# Side-chain substitutions in a minibinder against orotate phosphoribosyltransferase

Target, orotate phosphoribosyltransferase from Pseudomonadota (possibly a single domain): MIFSNRDQAARLLADKLAAYRGKNPLILAIPRGAVPMAKIVADALGGEFDVVLVRKLGAPGNPEFAIGAIDETGWAYLGPYAAMAGADSGYIERIKAQELATIRKRRAQYSPLHPPIDPQGRIVIVIDDGLATGSTMLAALHALRSRAPQKLVCAVPVAPPDTLERVGEKSDEVVCLHAPENFQAVGQFYADFGQVEDEEVIALLSERKKP

Starting minibinder, 71 residues: IEGISMSKFSKSDQSYIRLLVRLIEEGKREGLPKSEVNDPFGAAQERLDELDRKAPTDQVDALRRALEALR

Backbone model:
Amino acid sequence: MIFSNRDQAARLLADKLAAYRGKNPLILAIPRGAVPMAKIVADALGGEFDVVLVRKLGAPGNPEFAIGAIDETGWAYLGPYAAMAGADSGYIERIKAQELATIRKRRAQYSPLHPPIDPQGRIVIVIDDGLATGSTMLAALHALRSRAPQKLVCAVPVAPPDTLERVGEKSDEVVCLHAPENFQAVGQFYADFGQVEDEEVIALLSERKKP
Amino acid sequence: IEGISMSKFSKSDQSYIRLLVRLIEEGKREGLPKSEVNDPFGAAQERLDELDRKAPTDQVDALRRALEALR
């Protein structure tokens, strides 16, 4: 199964999410690619959309390996490998501060005129254009659970079965259009998979109107 | 995995692979759930796939076999 582009994938995803139509769901996009998709889904379901900003905390000396994550409220978690990977308390405090500063700068860039929409008590649907390892989605779901949403849904067009199992452990529901066993990269499932730039994200978020 | 040459890899790739192997071994020794041990295992497989695409070598093949033995 190959999607034409993100817009088509978003429309198909909204059809799978039709049960949430009229329930004012909050659609949270993992930036950047999912932001135009979140607008399409929110419009189709009669809800709102925003970005979810999380950053992984990298191991000392090997930043590609995540030892935890932090969200824009300053809420953070550490996985079981942090100490084994060499992260002492001083390192952890420093990397948390660095990543939180980056997150807050990114929020100010993306939506200077719109405060973040509070997920507490909301039907929250977190979307990405696809999941490979799912590490960013897992971080987002973990952080959002701490904000006490009414319901936490993971919705993506494409992901491997093992990744879907893992995100299912961190959410109340998983919605996926295609779960291929042979998965190399998200982009292989799209005929047109161009970059979504910061300017498009800013424009989409600035167009939001109050209900 | 100890004793397998990585001389054809960059120093950063060597450091990363050694870390991931150590995390797999320590995680198993500490009795971490399979889902937690799968994180560094998956990261190691992905890096070896990337290295194989750039330059297939006997070192990549040897590391794959050793990594499978850690499963």
């Amino acid at each position: 199964m190959i999607f034409s582009n993100r817009d088509q994938a978003a429309r198909l995803l909204a059809d799978k999410l039709a049960a949430y139509r009229g329930k004012n769901p909050l659609i949270l996009a993992i930036p950047r690619g999912a932001v135009p998709m979140a607008k399409i889904v929110a419009d189709a379901l009669g809800g709102e959309f925003d970005v979810v900003l999380v950053r992984k905390l990298g191991a000392p000396g090997n930043p590609e390996f995540a030892i935890g994550a932090i969200d824009e409220t300053g809420w953070a978690y550490l996985g079981p490998y942090a100490a084994m990977a060499g992260a002492d308390s001083g390192y952890i405090e420093r990397i948390k501060a660095q990543e939180l500063a980056t997150i807050r700068k990114r929020r100010a860039q993306y939506s200077p005129l719109h405060p973040p929409i509070d997920p507490q008590g909301r039907i929250v649907i977190v979307i990405d254009d696809g999941l490979a390892t799912g590490s960013t989605m897992l971080a987002a779901l973990h952080a959002l659970r701490s904000r006490a949403p009414q319901k936490l849904v993971c919705a993506v067009p494409v992901a491997p079965p093992d990744t879907l199992e893992r995100v299912g452990e961190k959410s109340d529901e998983v919605v996926c259009l295609h779960a291929p066993e042979n998965f190399q990269a998200v982009g292989q499932f799209y005929a047109d998979f161009g970059q979504v730039e910061d300017e498009e994200v800013i424009a989409l978020l600035s167009e939001r109107k109050k209900p | 995995i100890e004793g397998i040459s990585m001389s054809k890899f960059s120093k950063s790739d060597q450091s990363y692979i050694r870390l991931l192997v150590r995390l797999i071994e320590e995680g198993k020794r500490e009795g971490l759930p399979k889902s937690e041990v799968n994180d560094p295992f998956g990261a190691a497989q992905e890096r070896l796939d990337e290295l194989d695409r750039k330059a297939p070598t006997d070192q990549v093949d040897a590391l794959r076999r050793a990594l499978e033995a850690l499963r």

The site centered on a target loop carrying Asn62, Glu64 and Phe65, and a nearby stretch holding Pro80, Tyr81, Met84 and Ala85. The binder's first helix lay across both, while its second helix met them from the side and reached target Arg166. All structures and binding effects described here were predicted by computation, and none is an experimental result.

Each mutant was compared with the parent sequence, meaning the best design up to that point. The parent changed only where stated.

## The arginines at the rim

R47N was predicted to be very harmful. Arg47, on the binder's second helix, had formed a salt bridge with target Glu64, and with asparagine there the complex could not be modelled reliably. A short, neutral amide probably lacked both the reach and the charge for that pairing.

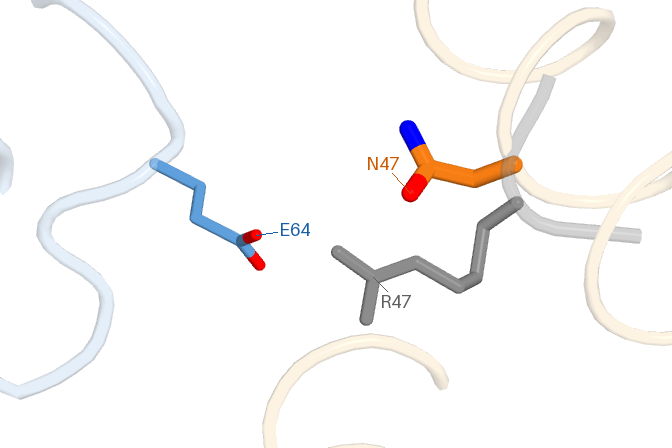
R47N overlaid on the parent's pose near Glu64, with the old side chain gray, the new one orange and target residues blue, as in all close-ups. The close-ups each come from a single predicted structure, whose polar contacts are dashed; a bond that most other predictions lack is treated as absent in the text.

The double mutant R22V/R53I was predicted to destabilize the complex severely. In the first helix, binder Arg22 had hydrogen-bonded to the backbone of target Met84, which a valine side chain cannot do. Arg53, in the second helix, had made no consistent target contact. The mutant's placement was uncertain, and this pair alone could not separate the two effects.

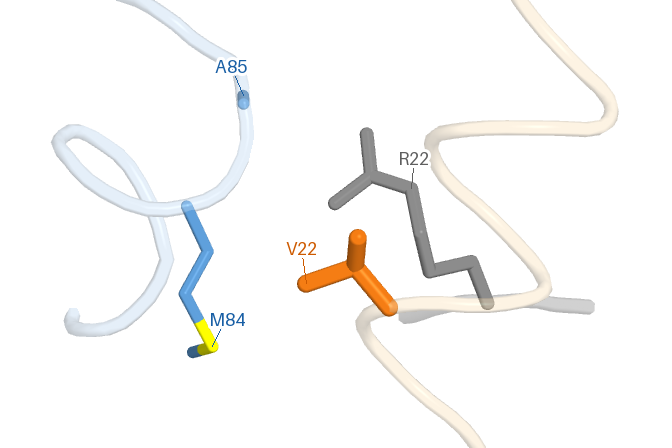
R22V beside target Met84 and Ala85.

R22A on its own was also predicted to do great harm, and it gave no dependable binding geometry. Removing Arg22 was therefore enough for a large loss. Alanine and valine both lack a side-chain donor, which suggested that the hydrogen bond to the Met84 backbone mattered.

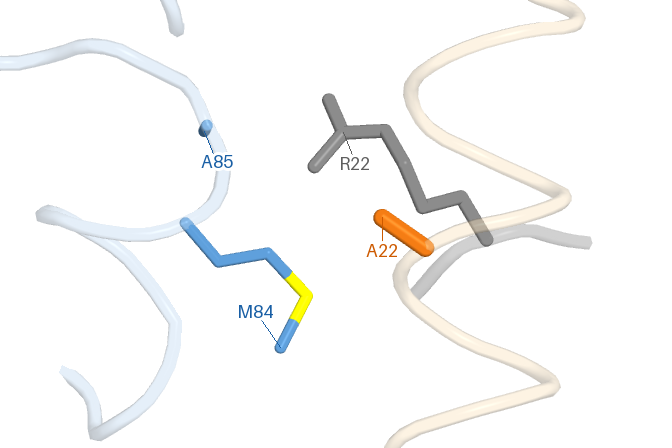
R22A near target Met84 and Ala85.

## Around target Phe65, Tyr81 and Met84

A large destabilization was predicted for L23Y/E30H, both in the first helix. Binder Leu23 had nestled among target Phe65, Tyr81 and Met84, with its backbone hydrogen-bonded to Tyr81, and binder Glu30 had rested against Met84. No trustworthy pose emerged. Tyrosine may have been too bulky for the leucine's space, but the histidine could also have contributed.

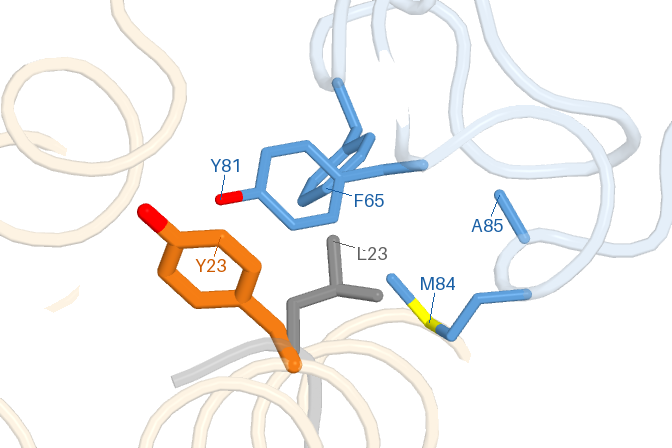
L23Y among target Phe65, Tyr81, Met84 and Ala85.

Y16Q was predicted to be strongly harmful. The ring of Tyr16, in the binder's first helix, had covered target Asn62, Glu64 and Phe65. The mutant could not be positioned with confidence, perhaps because a flexible amide offers no comparable flat surface to that loop.

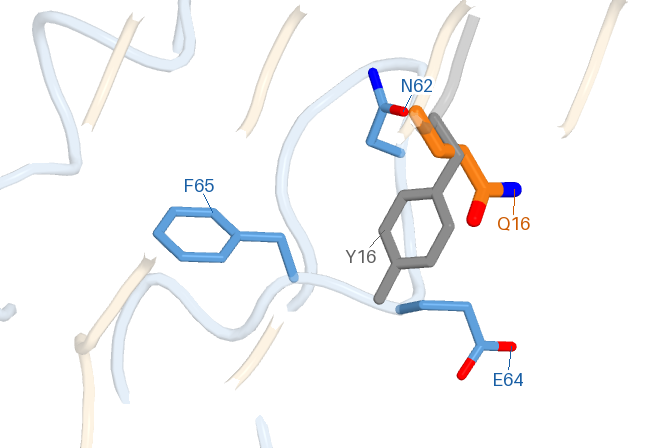
Y16Q against target Asn62, Glu64 and Phe65.

With L23K, the complex was predicted to be far less stable, and its arrangement became uncertain. This time binder position 23 had changed alone. Lysine would bring a charge into the largely nonpolar cluster of target Phe65, Tyr81 and Met84, where shedding its water would probably be costly.

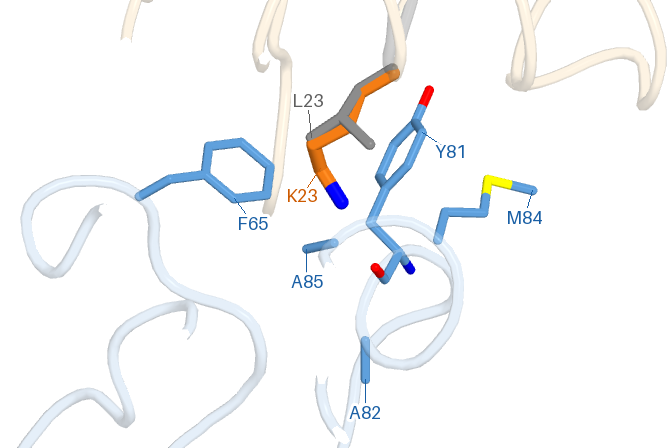
L23K overlaid on the parent's pose, with target Phe65, Tyr81, Ala82, Met84 and Ala85.

V37I was predicted to be harmless, with no clear benefit either. Valine and isoleucine at this position in the binder's second helix both only grazed target Tyr81, so the extra carbon apparently found little to do. The parent kept Val37.

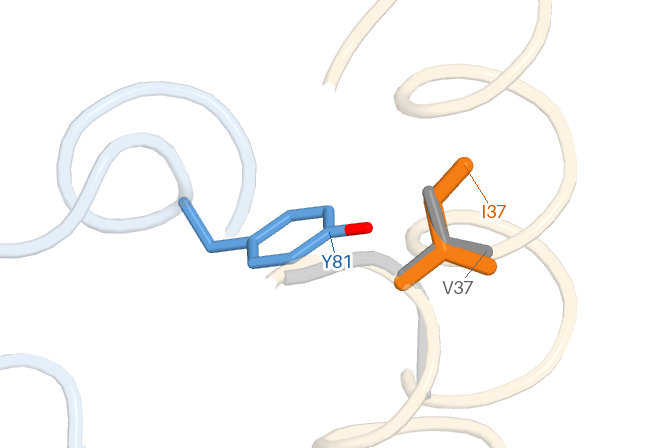
V37I near target Tyr81, with the parent binder overlaid on the mutant's pose.

The prediction for Y16V was a severe destabilization, with no reliable pose. Valine is nonpolar, but much too small to span target Asn62, Glu64 and Phe65 as tyrosine had. Together with the glutamine result, this suggested that the ring's size and shape counted for more than polarity alone.

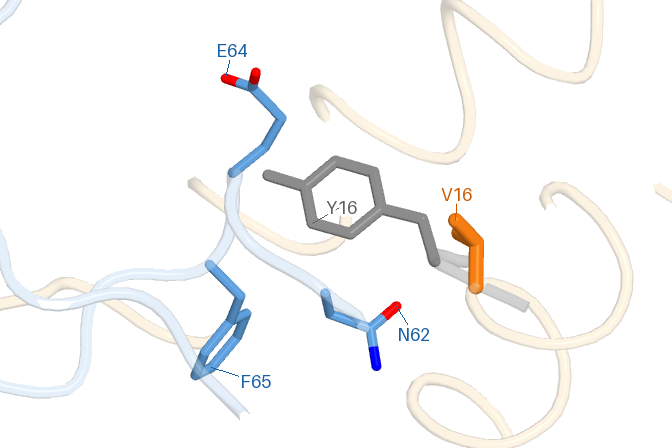
Y16V beside target Asn62, Glu64 and Phe65.

G27Y was predicted to be highly harmful. Gly27, in the binder's first helix, had been in marginal contact with target Tyr81, and the mutant's binding geometry was unresolved. A large ring may have crowded Tyr81 or the binder's own neighboring residues. A position with little contact evidently need not have room to spare.

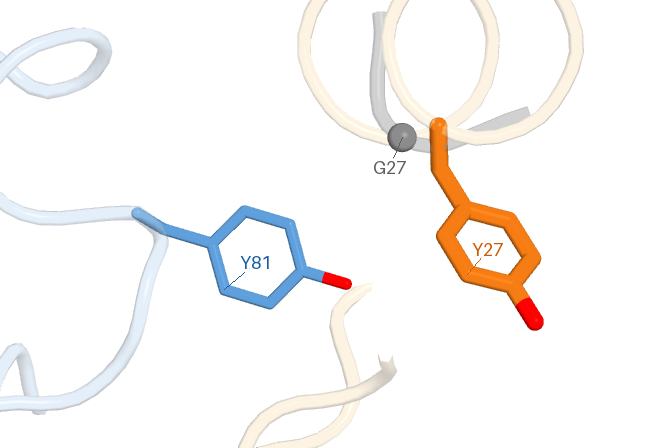
G27Y next to target Tyr81.

E30F was predicted to destabilize the complex, plainly though less drastically. Binder Glu30 had leaned on target Met84, and phenylalanine might seem a natural partner for methionine. The mutant had no well-defined pose, however, so the contacts could not explain the loss.

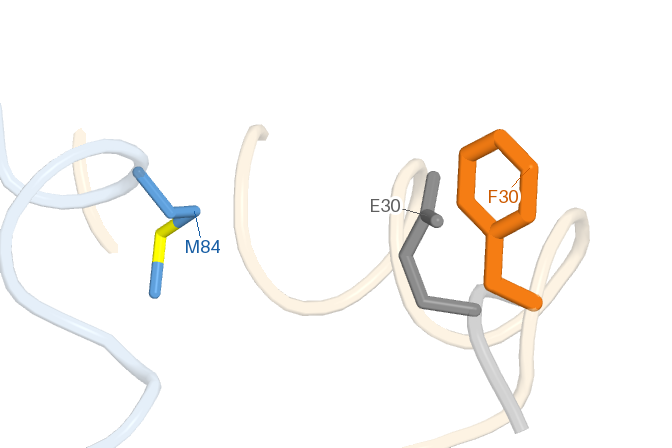
E30F beside target Met84.

## The second helix and its neighbors

R47V was predicted to be very harmful, and it left the binder's placement in doubt. Like asparagine, valine could not preserve the salt bridge to target Glu64. Similar losses with a polar and a nonpolar replacement pointed to a need for arginine's length and positive charge.

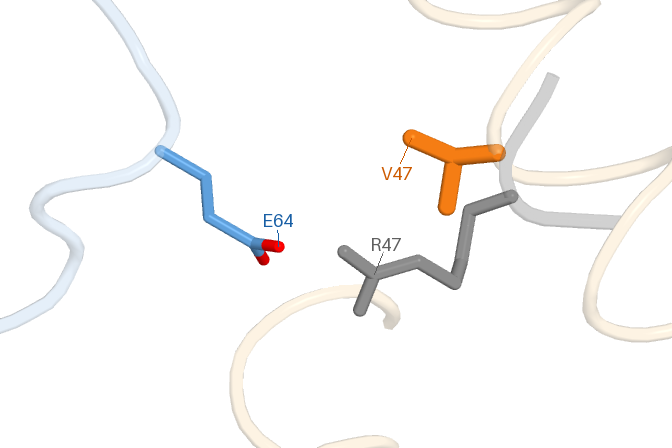
R47V overlaid on the parent's pose near target Glu64.

E36I was predicted to stabilize the complex. Near the start of the second helix, binder Glu36 had touched target Pro80, whereas isoleucine packed against both Pro80 and Tyr81. A branched hydrocarbon probably suited those two rings better than a carboxylate. Farther away, binder Ser15 and the backbone of Tyr16 gained hydrogen bonds to target Asn62. This mutant became the parent sequence.

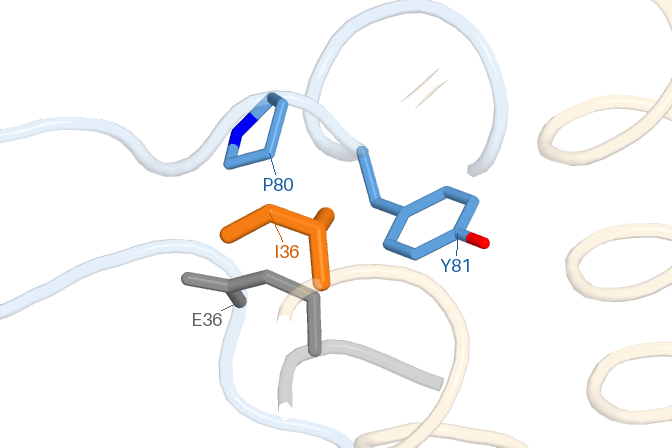
E36I against target Pro80 and Tyr81.

For L23A/V37M, the predicted effect was harmful. Binder Leu23 had by now been contacting target Phe65, Tyr81, Met84 and Ala85. Alanine kept only the packing and backbone hydrogen bond with Tyr81, while Met37, like the valine before it, merely brushed that residue.

The binder also shifted. Its Ser15, Tyr16 and Leu19 lost interactions with target Asn62, while Tyr16 gained a hydrogen bond to Glu64, Leu19 met Met84, and Lys34 met Glu165. An underfilled space at position 23 was a plausible cause of the decline, although neither substitution was tested alone.

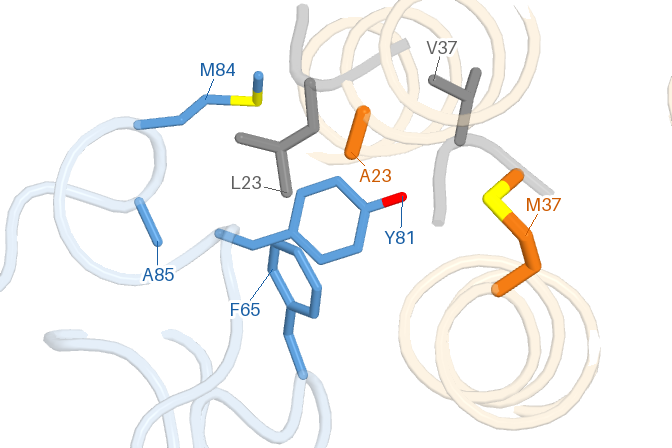
L23A/V37M with target Phe65, Tyr81, Met84 and Ala85.

Y16D was predicted to destabilize the complex greatly. In the parent, binder Tyr16 had both covered the target loop and bonded to Asn62 through its backbone, but the mutant yielded no credible pose. Aspartate removed the ring, as glutamine and valine had, and its charge may also have been repelled by target Glu64.

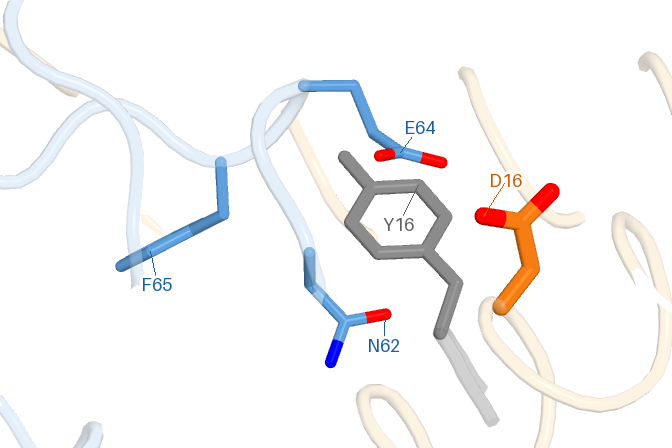
Y16D overlaid on the parent's pose near target Asn62, Glu64 and Phe65.

D39Y was predicted to be helpful. Binder Asp39 had formed a salt bridge with target Arg166 in the starting design, but scarcely reached it in the current parent, so there was probably little to lose. Tyrosine packed against target Phe65, Ala66 and Thr133 and hydrogen-bonded to the Ala66 backbone. A ring tipped with a hydroxyl seemed well matched to a partly nonpolar surface with an available backbone group.

The pose moved as well. Binder Ser35 settled against target Pro160 and bonded to Asp162 through both backbone and side chain, while the hydrogen bonds from Ser15 and Tyr16 to Asn62 disappeared. The new parent sequence carried E36I/D39Y.

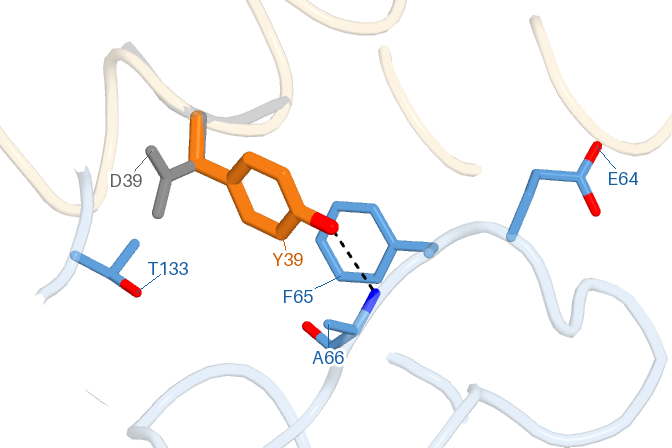
D39Y with target Glu64, Phe65, Ala66 and Thr133, the parent binder overlaid on the mutant's pose.

Y39H was predicted to be harmful. Histidine still touched target Phe65, but lost the packing with Ala66 and Thr133 and the hydrogen bond to the Ala66 backbone. Binder Ser35 also let go of target Pro160 and Asp162, although Tyr16 regained its backbone bond to Asn62. The smaller ring apparently could not reach far enough to stand in for tyrosine.

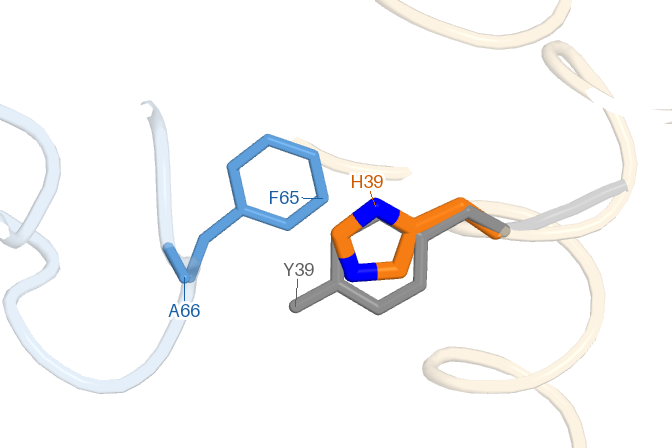
Y39H near target Phe65 and Ala66, with the parent binder overlaid on the mutant's pose.

E30D/P40L was predicted to destabilize the complex sharply. The shorter Asp30 no longer held contact with target Met84. In the second helix, binder Pro40 had packed against target Phe65 and Tyr81, but leucine kept only Phe65. Binder Leu23 also lost its packing and hydrogen bond with Tyr81, and Tyr39 lost its packing with Ala66. The fit around Tyr81 seemed to have loosened, though either substitution could have been responsible.

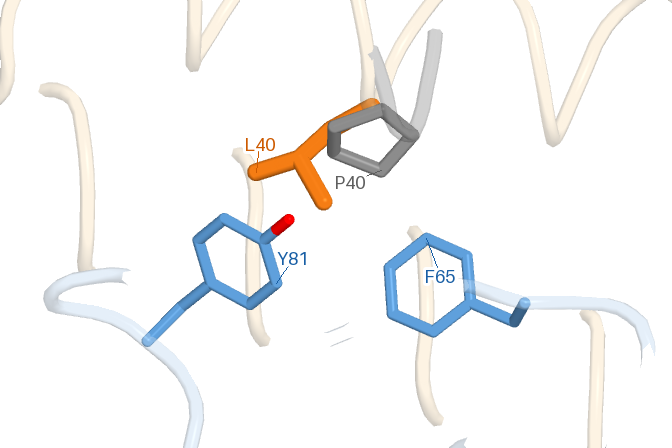
P40L beside target Phe65 and Tyr81.

E25K/F41R was predicted to be helpful. At binder position 25, in the first helix, neither glutamate nor lysine had a lasting target contact. In the second helix, Phe41 had only skimmed target Gln184, whereas Arg41 packed against it. A long, flexible polar side chain may have suited that glutamine better, and the pair also made the binder more positive. This small change in contacts did not establish which substitution mattered. Both were carried forward.

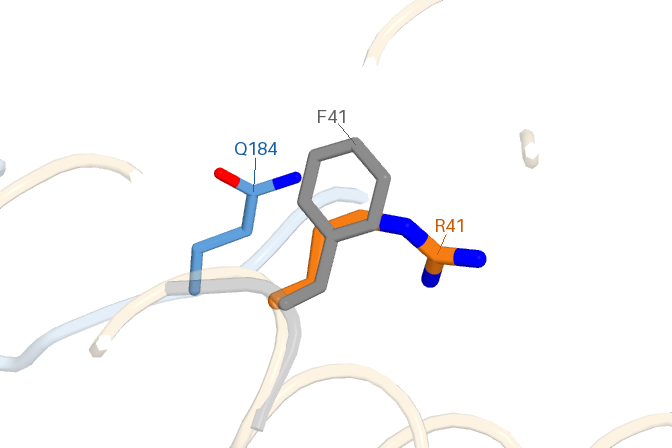
F41R against target Gln184.

## The interface as a whole

The best design overall was E25K/E36I/D39Y/F41R: IEGISMSKFSKSDQSYIRLLVRLIKEGKREGLPKSIVNYPRGAAQERLDELDRKAPTDQVDALRRALEALR

It was predicted to form a far more favorable complex than the starting design, with a confidently modelled interface. Binder Ser35 hydrogen-bonded to target Asp162, Thr163 and Arg166, and Ile36 also reached Thr133 and Arg166. Binder Lys34 bonded to Asp162, Asn182 and the Glu181 backbone, while Asn38 bonded to the Phe183 backbone and packed against Phe183 and Gln184.

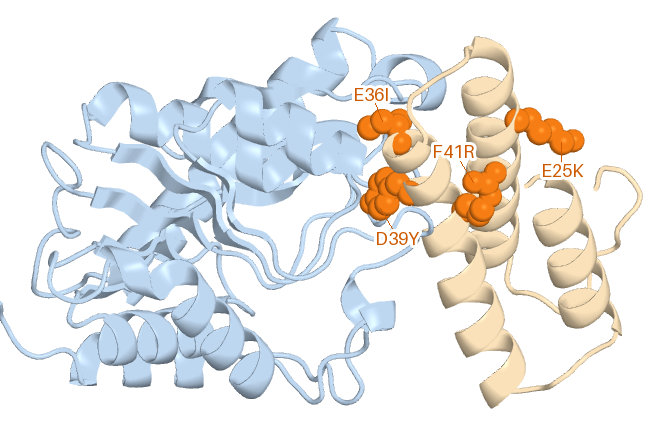
The whole final complex, with the target pale blue, the binder pale orange and side chains that differ from the start as orange spheres.

For this target, the predictions favored close packing around Phe65, Pro80, Tyr81 and Met84. On the binder, that meant a broad aromatic ring at position 16, leucine at 23, a branched hydrocarbon at 36, and tyrosine at 39 to reach the target's Ala66 backbone. Binder Leu19, Leu20 and Leu32 completed this surface but were never varied. At the rim, the predictions favored arginine at 22 for the target's Met84 backbone and at 47 for its Glu64. They also supported keeping Gly27 and Glu30, and more tentatively Pro40, while Lys25 and Arg41 were supported only as a pair.

The predictions argued against shortening either rim arginine, removing the ring at 16, placing a charge at 23, adding a bulky ring at 27 or 30, and trading tyrosine for histidine at 39. Added nonpolar surface appeared useful only where the target offered it a fitting partner.